Side-chain replacements in a minibinder against a Pedobacter HPt domain protein

The target was an HPt domain-containing protein from Pedobacter, possibly represented here by a single domain. Its site was a mostly helical surface combining aliphatic and aromatic side chains with several acidic ones.

Target sequence: MPQPNSYTAPEYEYIDLSYIETLSNGDLAFEKEIVEIFIDQILEDLHLLNTNFNEGNFNQLKQSAHYMLPSISILGLENKLKTELEALDTLDAPYKILKKHVHTITMVCQKARKEAISLVHTL

Starting minibinder, 85 residues: MLTREETLRLAREIIADAERGDLKAFRARGSRLVRGARGLDLATQRALADRFDELRKRAPDGEPPRMRFIKRALYRRLRKLVEAR

Predicted complex (target, then binder):
């Protein structure tokens, strides 16, 4: 797909736009809607994840990680978070390591959200 | 531009494919539905939004995670037509 007059070099460290570009087939309004939903949804996802972790509700922590998968996958974050998500899915790590994984998920998703906010202004 | 009947037919096709988890069926058809729905009367727009609200609340076994997000995005676009009046 040709790029009109815009800067097209990969600027984003965290988000990957390839899926939504394929899905939208050039409909920027649809891409913008998807990115706007991500911006709001990922905050709710992170709140739930961190609440369940902090309260020691580890079966719910696993479930909240599963609930994040739509948001994580729509902007291509799953490859950056594979290790962390697998650890939460199996609960197959010591508490200290799970804490580190929850922190990594939070940081990556917050950085991705910042990139998504910047992206929305270009759409 | 789609007619009313073409728009409603497209909506039914999208719903059927979404219930089968077919992500490729959404390509461009979601955008066509929203464009067609923009030209409909408010009551029909509301009925479409309501049907897609019901669709997004269901998660068939084996549904890809991206499908839930896409259903939500399409519902929100239809809902915005109703609210923009």
């Amino acid at each position: 797909m040709p790029q009109p007059n815009s800067y097209t070099a990969p600027e984003y460290e965290y988000i990957d736009l390839s899926y939504i570009e394929t899905l939208s087939n050039g409909d920027l309004a649809f891409e913008k809607e998807i990115v706007e939903i991500f911006i709001d949804q990922i905050l709710e996802d992170l709140h739930l994840l961190n609440t369940n972790f902090n309260e020691g509700n580890f079966n719910q922590l696993k479930q909240s990680a599963h609930y994040m998968l739509p948001s994580i996958s729509i902007l291509g974050l799953e490859n950056k978070l594979k290790t962390e998500l697998e650890a939460l899915d199996t609960l197959d790590a010591p508490y200290k390591i799970l804490k580190k994984h929850v922190h990594t998920i939070t940081m990556v998703c917050q950085k991705a959200r910042k990139e998504a906010i910047s992206l929305v202004h270009t759409l | 531009m789609l007619t009313r009947e073409e728009t409603l037919r497209l909506a039914r096709e999208i719903i059927a494919d979404a219930e089968r988890g077919d992500l490729k069926a959404f390509r461009a058809r979601g955008s066509r539905l929203v464009r067609g729905a923009r030209g409909l009367d408010l009551a029909t727009q509301r009925a479409l939004a309501d049907r897609f609200d019901e669709l997004r609340k269901r998660a068939p076994d084996g549904e890809p995670p991206r499908m839930r997000f896409i259903k939500r995005a399409l519902y929100r676009r239809l809902r915005k037509l109703v609210e923009a009046r």

All structures were computed, and the effect of each replacement was judged from a prediction of the interface rather than measured. The starting binder met the target mainly through helix 4, with a smaller contribution from helix 2. Each step modified the best binder so far, called the baseline, and was compared with it.

1. Glutamine was put in place of Arg27, a helix 2 residue that grazed target Thr22 and Leu23. Computed binding went up sharply, and the variant became the baseline. Gln27 rested against target Leu23 and Phe30, suggesting that a shorter, uncharged side chain suited this hydrophobic patch better.

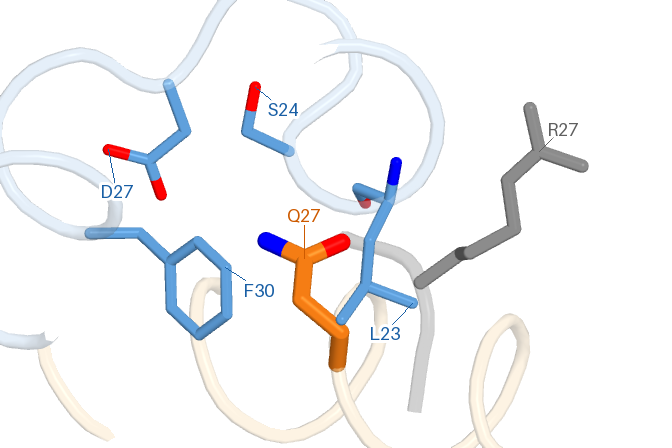
Gln27 (orange) in place of Arg27 (gray, old binder overlaid on the new pose), with target Leu23, Ser24, Asp27 and Phe30 (blue). Dashes in these pictures mark polar contacts in a single prediction; the discussion ignores those that don't recur across predictions.

2. Lysine was tried in place of binder Leu23, which lightly touched target Tyr19 and Leu23. The variant ranked lower and was dropped. Lys23 made the same faint contacts, while binder Lys80 lost its salt bridge to target Glu36. The local contacts did not explain the decline.

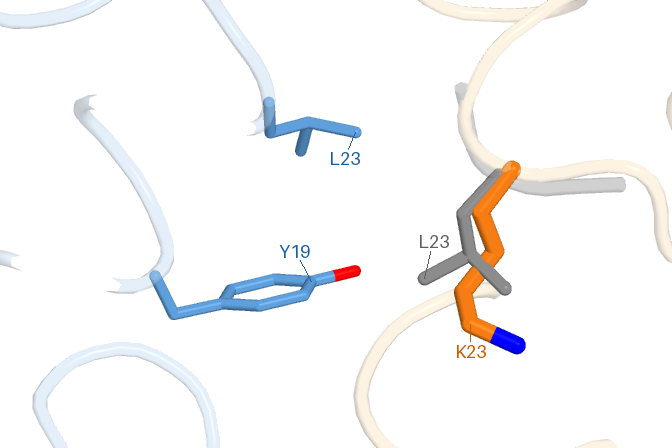
Lysine in place of binder Leu23, with target Tyr19 and Leu23.

3. This step put arginine in place of Gln27, glutamate in place of Arg66 and aspartate in place of Phe69. Gln27 had touched target Leu23 and Phe30, and Arg66 had met target Tyr19, Ser73, Ile74 and Glu78. Phe69, on helix 4 like Arg66, had sat in a pocket of target Ile34, Ile37, Phe38, Pro70, Ser71 and Ile74. Predicted affinity decreased. Asp69 retained only target Ile37, Glu66 lacked the salt bridge to target Glu78, and Arg27 made little contact. Reversing step 1 could alone have accounted for the loss.

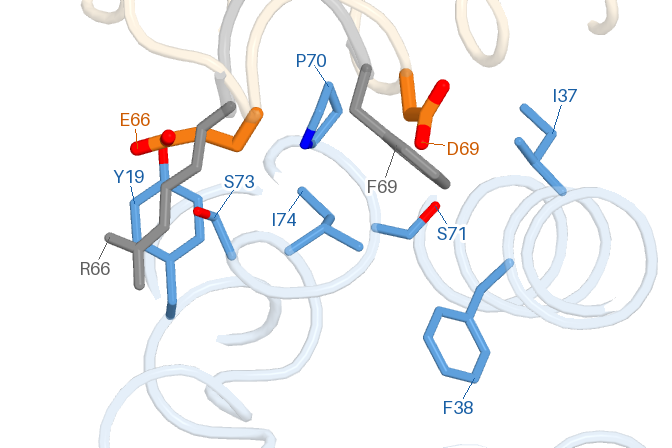
Glu66 and Asp69 in place of arginine and phenylalanine, with target Tyr19, Ile37, Ser73 and Ile74.

4. Glycine went in place of binder Leu23, lysine in place of Ser31 and serine in place of Ile70. The leucine had brushed target Tyr19 and Leu23, Ser31 had hydrogen-bonded to target Asp27, and Ile70 had lain against target Leu23, Phe30 and Ile74. The design came out far behind in the prediction, with no reliable placement on the target. Lost hydrophobic packing and a helix loosened by glycine were both plausible causes.

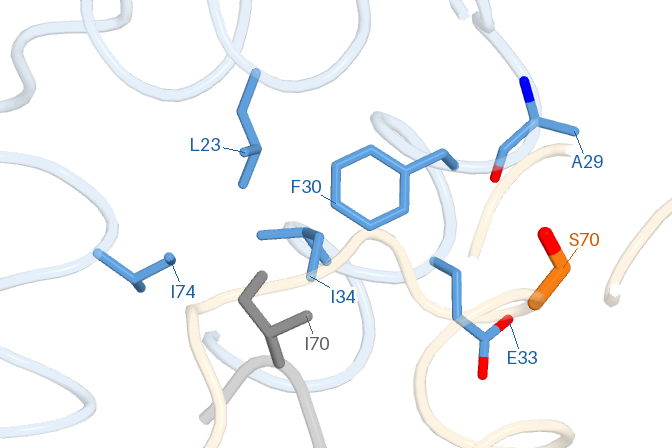
Serine in place of Ile70, overlaid on the baseline pose, with target Leu23, Phe30 and Ile74.

5. Serine was put in place of both Pro65 and Phe69, and asparagine in place of Arg77. Pro65 had touched target Leu69 and Pro70, and Phe69 had filled the pocket. Arg77 had formed a salt bridge with target Asp27 while lying along Phe30 and Glu33. Computed binding went down steeply, and the binding mode was uncertain. The small polar residues probably supplied neither the packing nor the charge pairing.

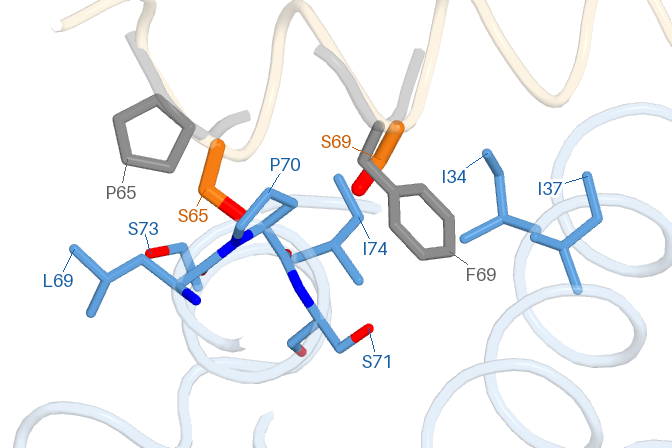
Serines in place of Phe69 and Pro65, overlaid on the baseline pose, with target Ile37, Leu69, Pro70 and Ile74.

6. The variant carried isoleucine in place of Arg68, tyrosine in place of Phe69 and lysine in place of Arg77. The original residues had contacted target Pro70, the pocket and target Asp27, respectively. It was expected to be a much weaker binder, and no dependable complex emerged. The added hydroxyl or the shorter cation may have fitted poorly, but neither was tested alone.

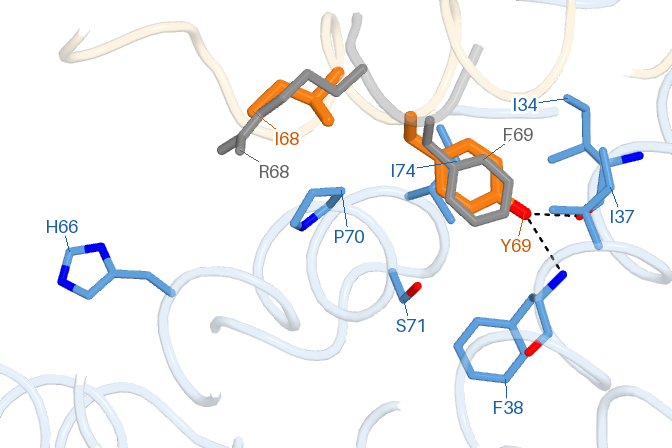
Tyr69 and Ile68 in place of phenylalanine and arginine, with target Ile37, Phe38, His66 and Pro70.

7. Tryptophan was tried in place of Ile70, which lay against target Leu23, Phe30 and Ile74. Predicted affinity decreased. Trp70 hydrogen-bonded to target Tyr19 and touched Ile20, Leu23, Phe30 and Ile34. However, binder Pro65 lost its packing and Gln27 left target Phe30, so the bulky ring probably gained contacts at its neighbours' expense.

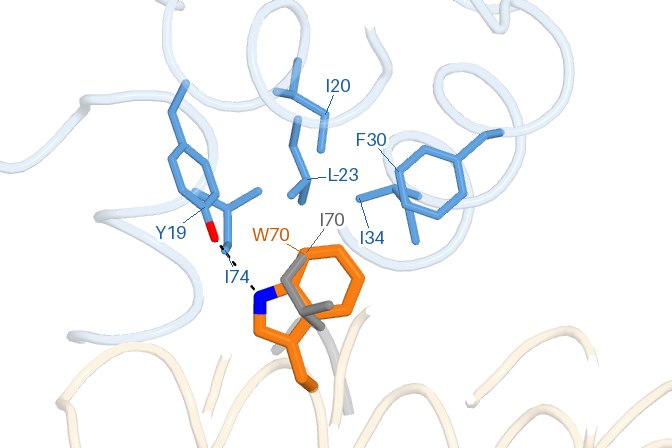
Tryptophan in place of Ile70, with target Tyr19, Ile20, Leu23, Phe30 and Ile34.

8. Glutamate went in place of binder Leu23, aspartate in place of Lys24 and lysine in place of Arg77. The first two had skimmed the surface around target Leu23, whereas Arg77 had paired with target Asp27. The design ranked far lower. Lys77 did not keep that salt bridge, Asp24 made no steady contact, and binder Gln27 lost its packing. Lysine's shorter reach and the acids beside a hydrophobic patch may both have contributed.

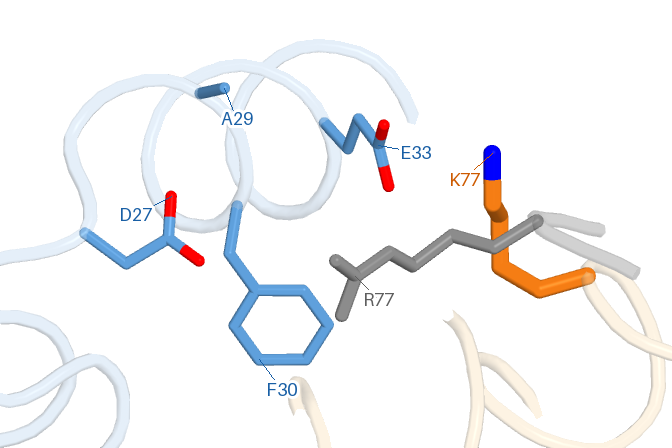
Lysine in place of Arg77, with target Asp27, Ala29, Phe30 and Glu33.

9. This step put leucine in place of both Arg68 and Ile70, and tryptophan in place of the pocket residue Phe69. Arg68 had touched target Pro70, and Ile70 had touched target Leu23, Phe30 and Ile74. Computed binding went down markedly. Trp69 kept the pocket contacts and hydrogen-bonded to target Ser71, but both leucines scarcely reached the target. Filling the pocket apparently did not suffice without the flanking packing.

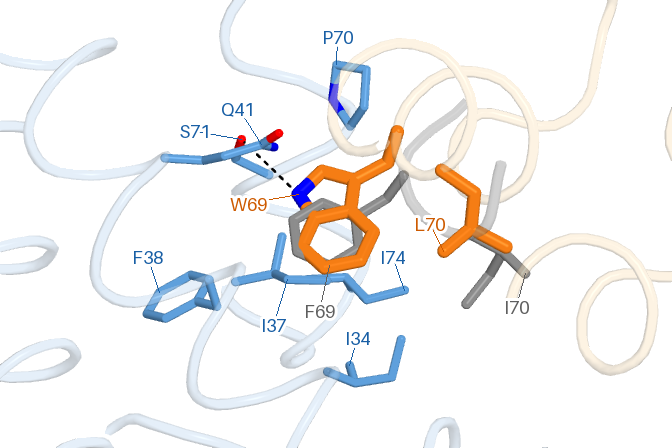
Trp69 and Leu70 in place of phenylalanine and isoleucine, with target Ile34, Phe38, Ser71 and Ile74.

10. Leucine was put in place of Phe69, valine in place of Arg72 and lysine in place of Arg76. Phe69 had occupied the pocket, Arg72 had grazed its edge, and Arg76 had formed a salt bridge with target Glu33. The variant came out behind in the prediction. Leu69 missed target Ile34 and Phe38, and Lys76 touched target Glu33 without the bridge. A less complete fit and poorer charge pairing were likely reasons.

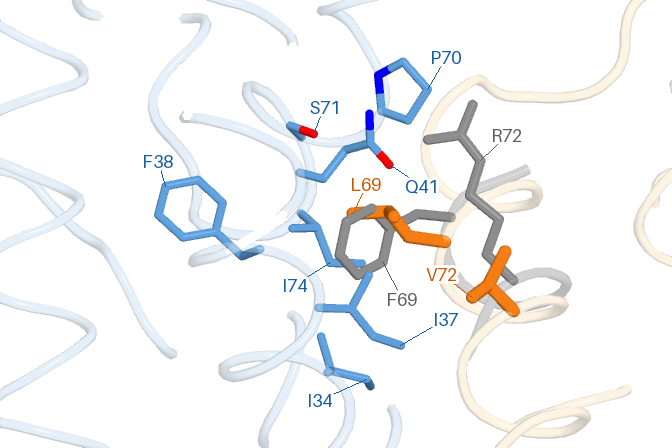
Leu69 and Val72 in place of phenylalanine and arginine, with target Ile34, Ile37, Phe38 and Gln41.

11. Glutamate went in place of Lys24, arginine in place of Gln27 and aspartate in place of Phe69. Lys24 had brushed target Thr22 and Leu23, Gln27 had met target Leu23 and Phe30, and Phe69 had filled the pocket. Predicted affinity decreased greatly, and the binder could not be placed with confidence. A charge in the largely nonpolar pocket probably compounded the return of Arg27.

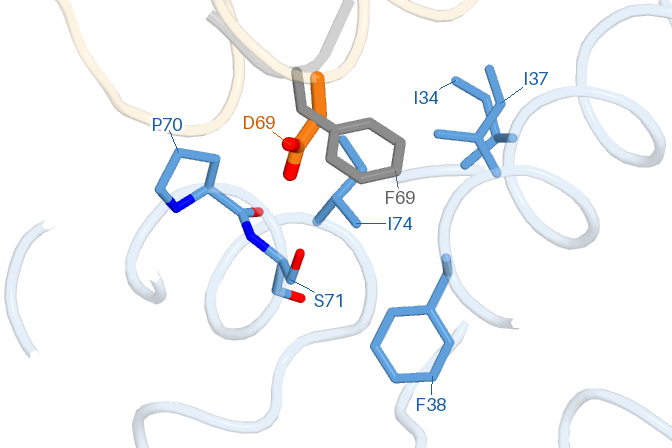
Aspartate in place of Phe69, overlaid on the baseline pose, with target Ile34, Ile37, Phe38 and Ile74.

12. Tyrosine was tried in place of Arg66, which touched target Tyr19 and Ile74, hydrogen-bonded to the Ser73 backbone and paired with Glu78. Computed binding was essentially unchanged, and the baseline was kept. Tyr66 retained only packing against target Ser73 and Ile74, while binder Ala73 and Arg76 gained contacts. The polar bonds of Arg66 therefore seemed replaceable.

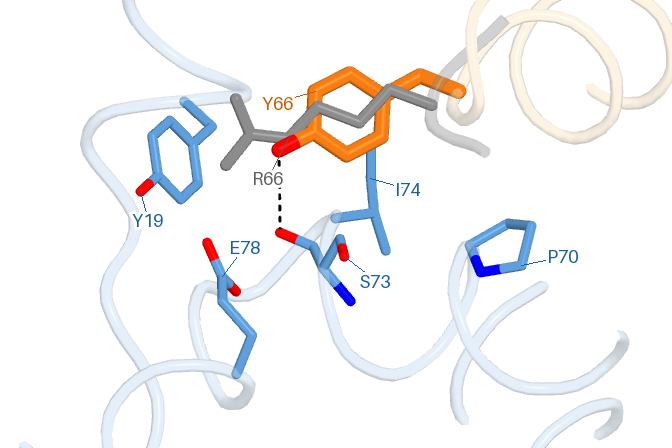
Tyrosine in place of Arg66, with target Tyr19, Ser73, Ile74 and Glu78.

13. The variant had alanine in place of Phe69, histidine in place of Ala73 and tyrosine in place of Arg77. Phe69 had held the pocket, Ala73 had lain near target Glu33, Ile34 and Ile37, and Arg77 had paired with target Asp27. It ranked far lower and gave no trustworthy pose. An emptied pocket, crowding and a missing charge were all possible causes.

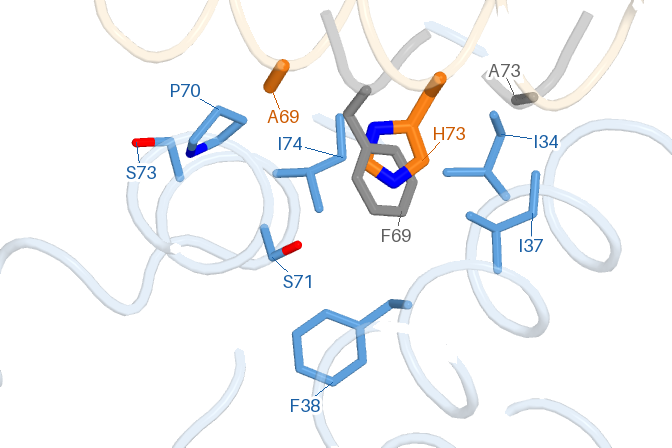
Ala69 and His73 in place of phenylalanine and alanine, with target Ile34, Ile37, Phe38 and Ile74.

14. Histidine went in place of the pocket residue Phe69, glutamine in place of Arg77 and alanine in place of Lys80. Arg77 had bridged to target Asp27, and Lys80 to target Glu33 and Glu36. The result was expected to be a far weaker binder, and its orientation was unresolved. It probably suffered from losing cations opposite the target's acids, from the more polar ring, or from both.

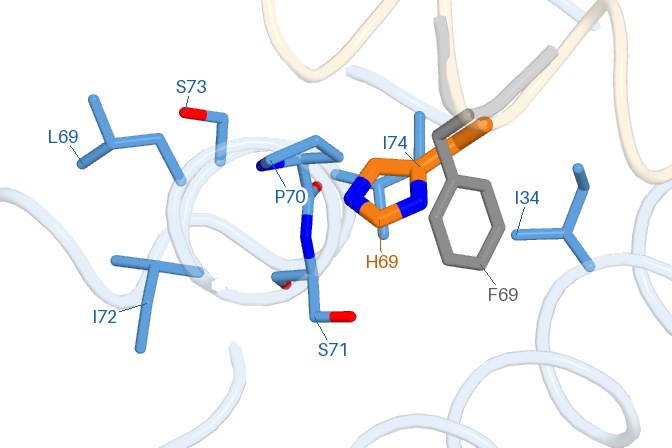
Histidine in place of Phe69, overlaid on the baseline pose, with target Ile34, Pro70, Ser71 and Ile74.

15. Valine was put in place of both Ile14 and Lys24, and methionine in place of Gln27. Ile14, on helix 1, had made no steady target contact, Lys24 had brushed target Thr22 and Leu23, and Gln27 had met target Leu23 and Phe30. Predicted affinity increased, and all three replacements entered the baseline. Met27 lay against target Leu23, Ser24 and Phe30, and binder Ala73 and Leu74 also reached that phenylalanine. With the valines making little or no contact, methionine's flexible, nonpolar chain was a plausible contributor, though its effect was not isolated.

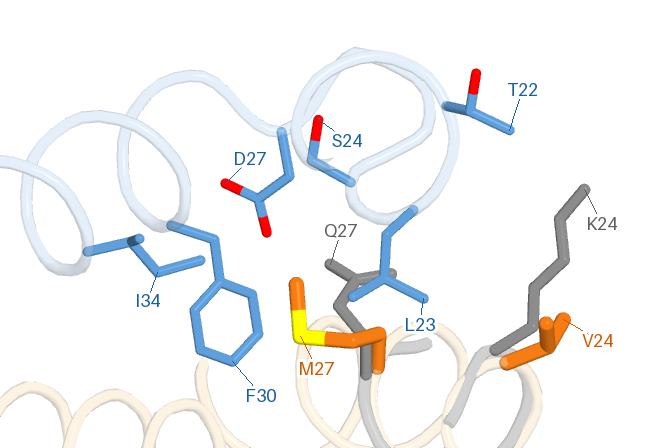
Met27 and Val24 in place of glutamine and lysine, with target Thr22, Leu23, Ser24 and Phe30.

16. Asparagine was tried in place of Arg72, which in this baseline touched target Ile37 and hydrogen-bonded to Gln41. The design ranked lower. Asn72 kept the packing but was presumably too short for the hydrogen bond, and no new contact compensated.

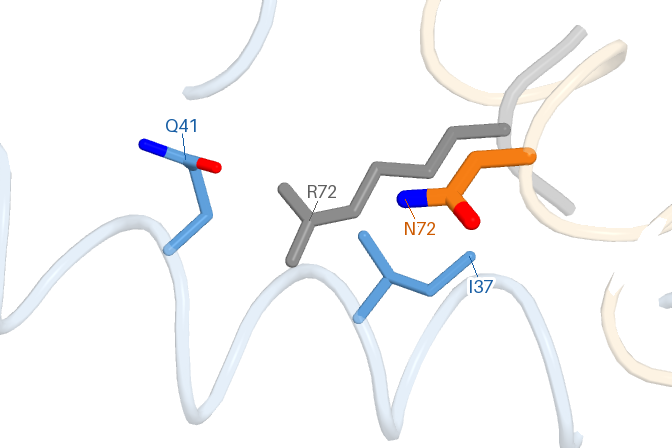
Asparagine in place of Arg72, with target Ile37 and Gln41.

17. This step put isoleucine in place of Pro65 and glutamate in place of both Arg66 and Arg72. Pro65 had touched target Leu69 and Pro70, Arg66 had bonded to target Ser73 and Glu78, and Arg72 to target Gln41. The variant came out ahead in the prediction and became the baseline. Ile65 kept the proline's contacts, Glu66 hydrogen-bonded to target Tyr19 and Ser73, and binder Arg76 gained a salt bridge to target Asp40. These gains may have outweighed the lost bonds to target Glu78 and Gln41, but no single replacement could be credited.

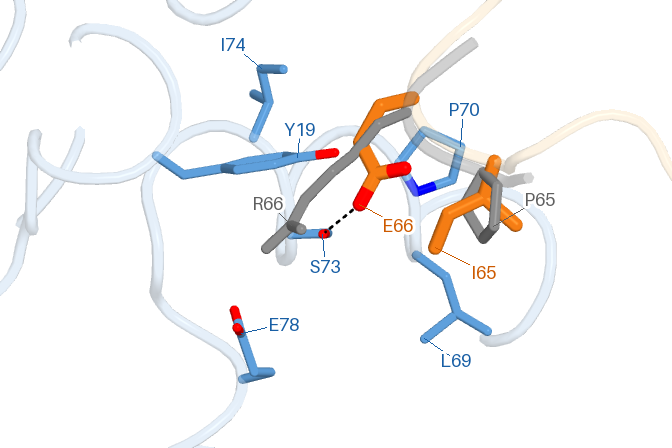
Glu66 and Ile65 in place of arginine and proline, with target Tyr19, Leu69, Pro70 and Ser73.

18. Glycine went in place of Arg68, leucine in place of Ala73 and methionine in place of Arg77. Arg68 had engaged target Tyr67 and Pro70, Ala73 target Phe30, and Arg77 target Asp27 and nearby residues. Computed binding went down sharply. The binder adopted a different pose, with Leu73 on target Ile74 and Met77 on target Phe30, Ile34 and Ile37. Lost polar anchors or added bulk may have displaced the helix.

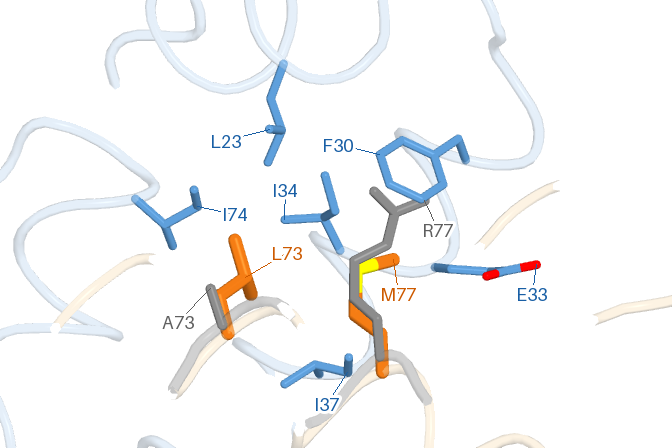
Met77 and Leu73 in place of arginine and alanine, old binder overlaid on the new pose, with target Phe30, Ile34, Ile37 and Ile74.

19. Tyrosine was tried in place of binder Leu23, which now rested against target Leu23. Predicted affinity decreased greatly. Tyr23 kept that contact, but binder Ile65 lost target Leu69, and Glu66 lost its hydrogen bond to target Ser73 and its packing against Ile74. The larger ring may have disturbed the seating of helix 4.

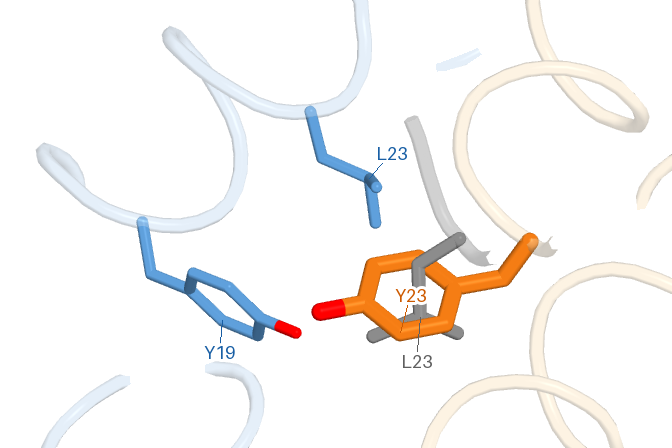
Tyrosine in place of binder Leu23, with target Tyr19 and Leu23.

The best design came from step 17 and ranked far higher than the start. It differed by Val14, Val24, Met27, Ile65, Glu66 and Glu72, and its interface was predicted with confidence.

Final sequence: MLTREETLRLAREVIADAERGDLVAFMARGSRLVRGARGLDLATQRALADRFDELRKRAPDGEPIEMRFIKEALYRRLRKLVEAR

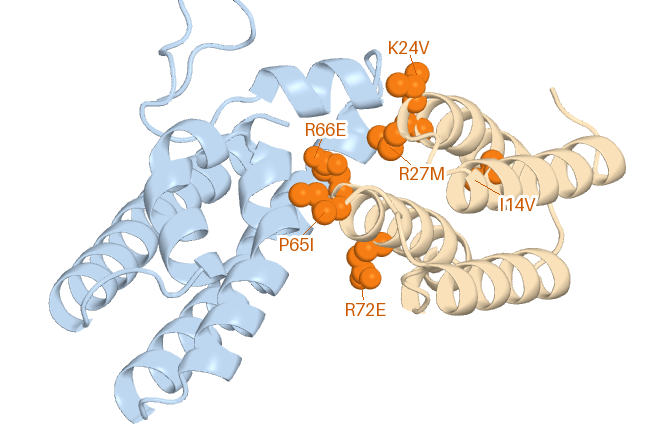
The final complex, with the target in pale blue, the binder in pale orange and side chains differing from the start as orange spheres.

The predictions favored a hydrophobic centre flanked by polar anchors. Binder Phe69 sat among target Ile37, Phe38, Pro70 and Ile74, and every variant lacking it ranked lower, although all carried other replacements. Binder position 27 favored an uncharged side chain against target Leu23 and Phe30, with glutamine far ahead of arginine and methionine in the best design. Binder Arg76, Arg77 and Lys80 complemented target Asp40, Asp27 and the Glu33/Glu36 pair, respectively, while Ser31 and Arg68 added hydrogen bonds. Binder position 66 was tolerant, and Ile65 and Glu72 were accepted in combination with Glu66. On the binder, the predictions argued against large rings at positions 23 and 70, lysine at 23 and asparagine at 72. On the weaker evidence of combined replacements, they also disfavored small or polar residues at 69, bulk at 73 and the removal of Arg77.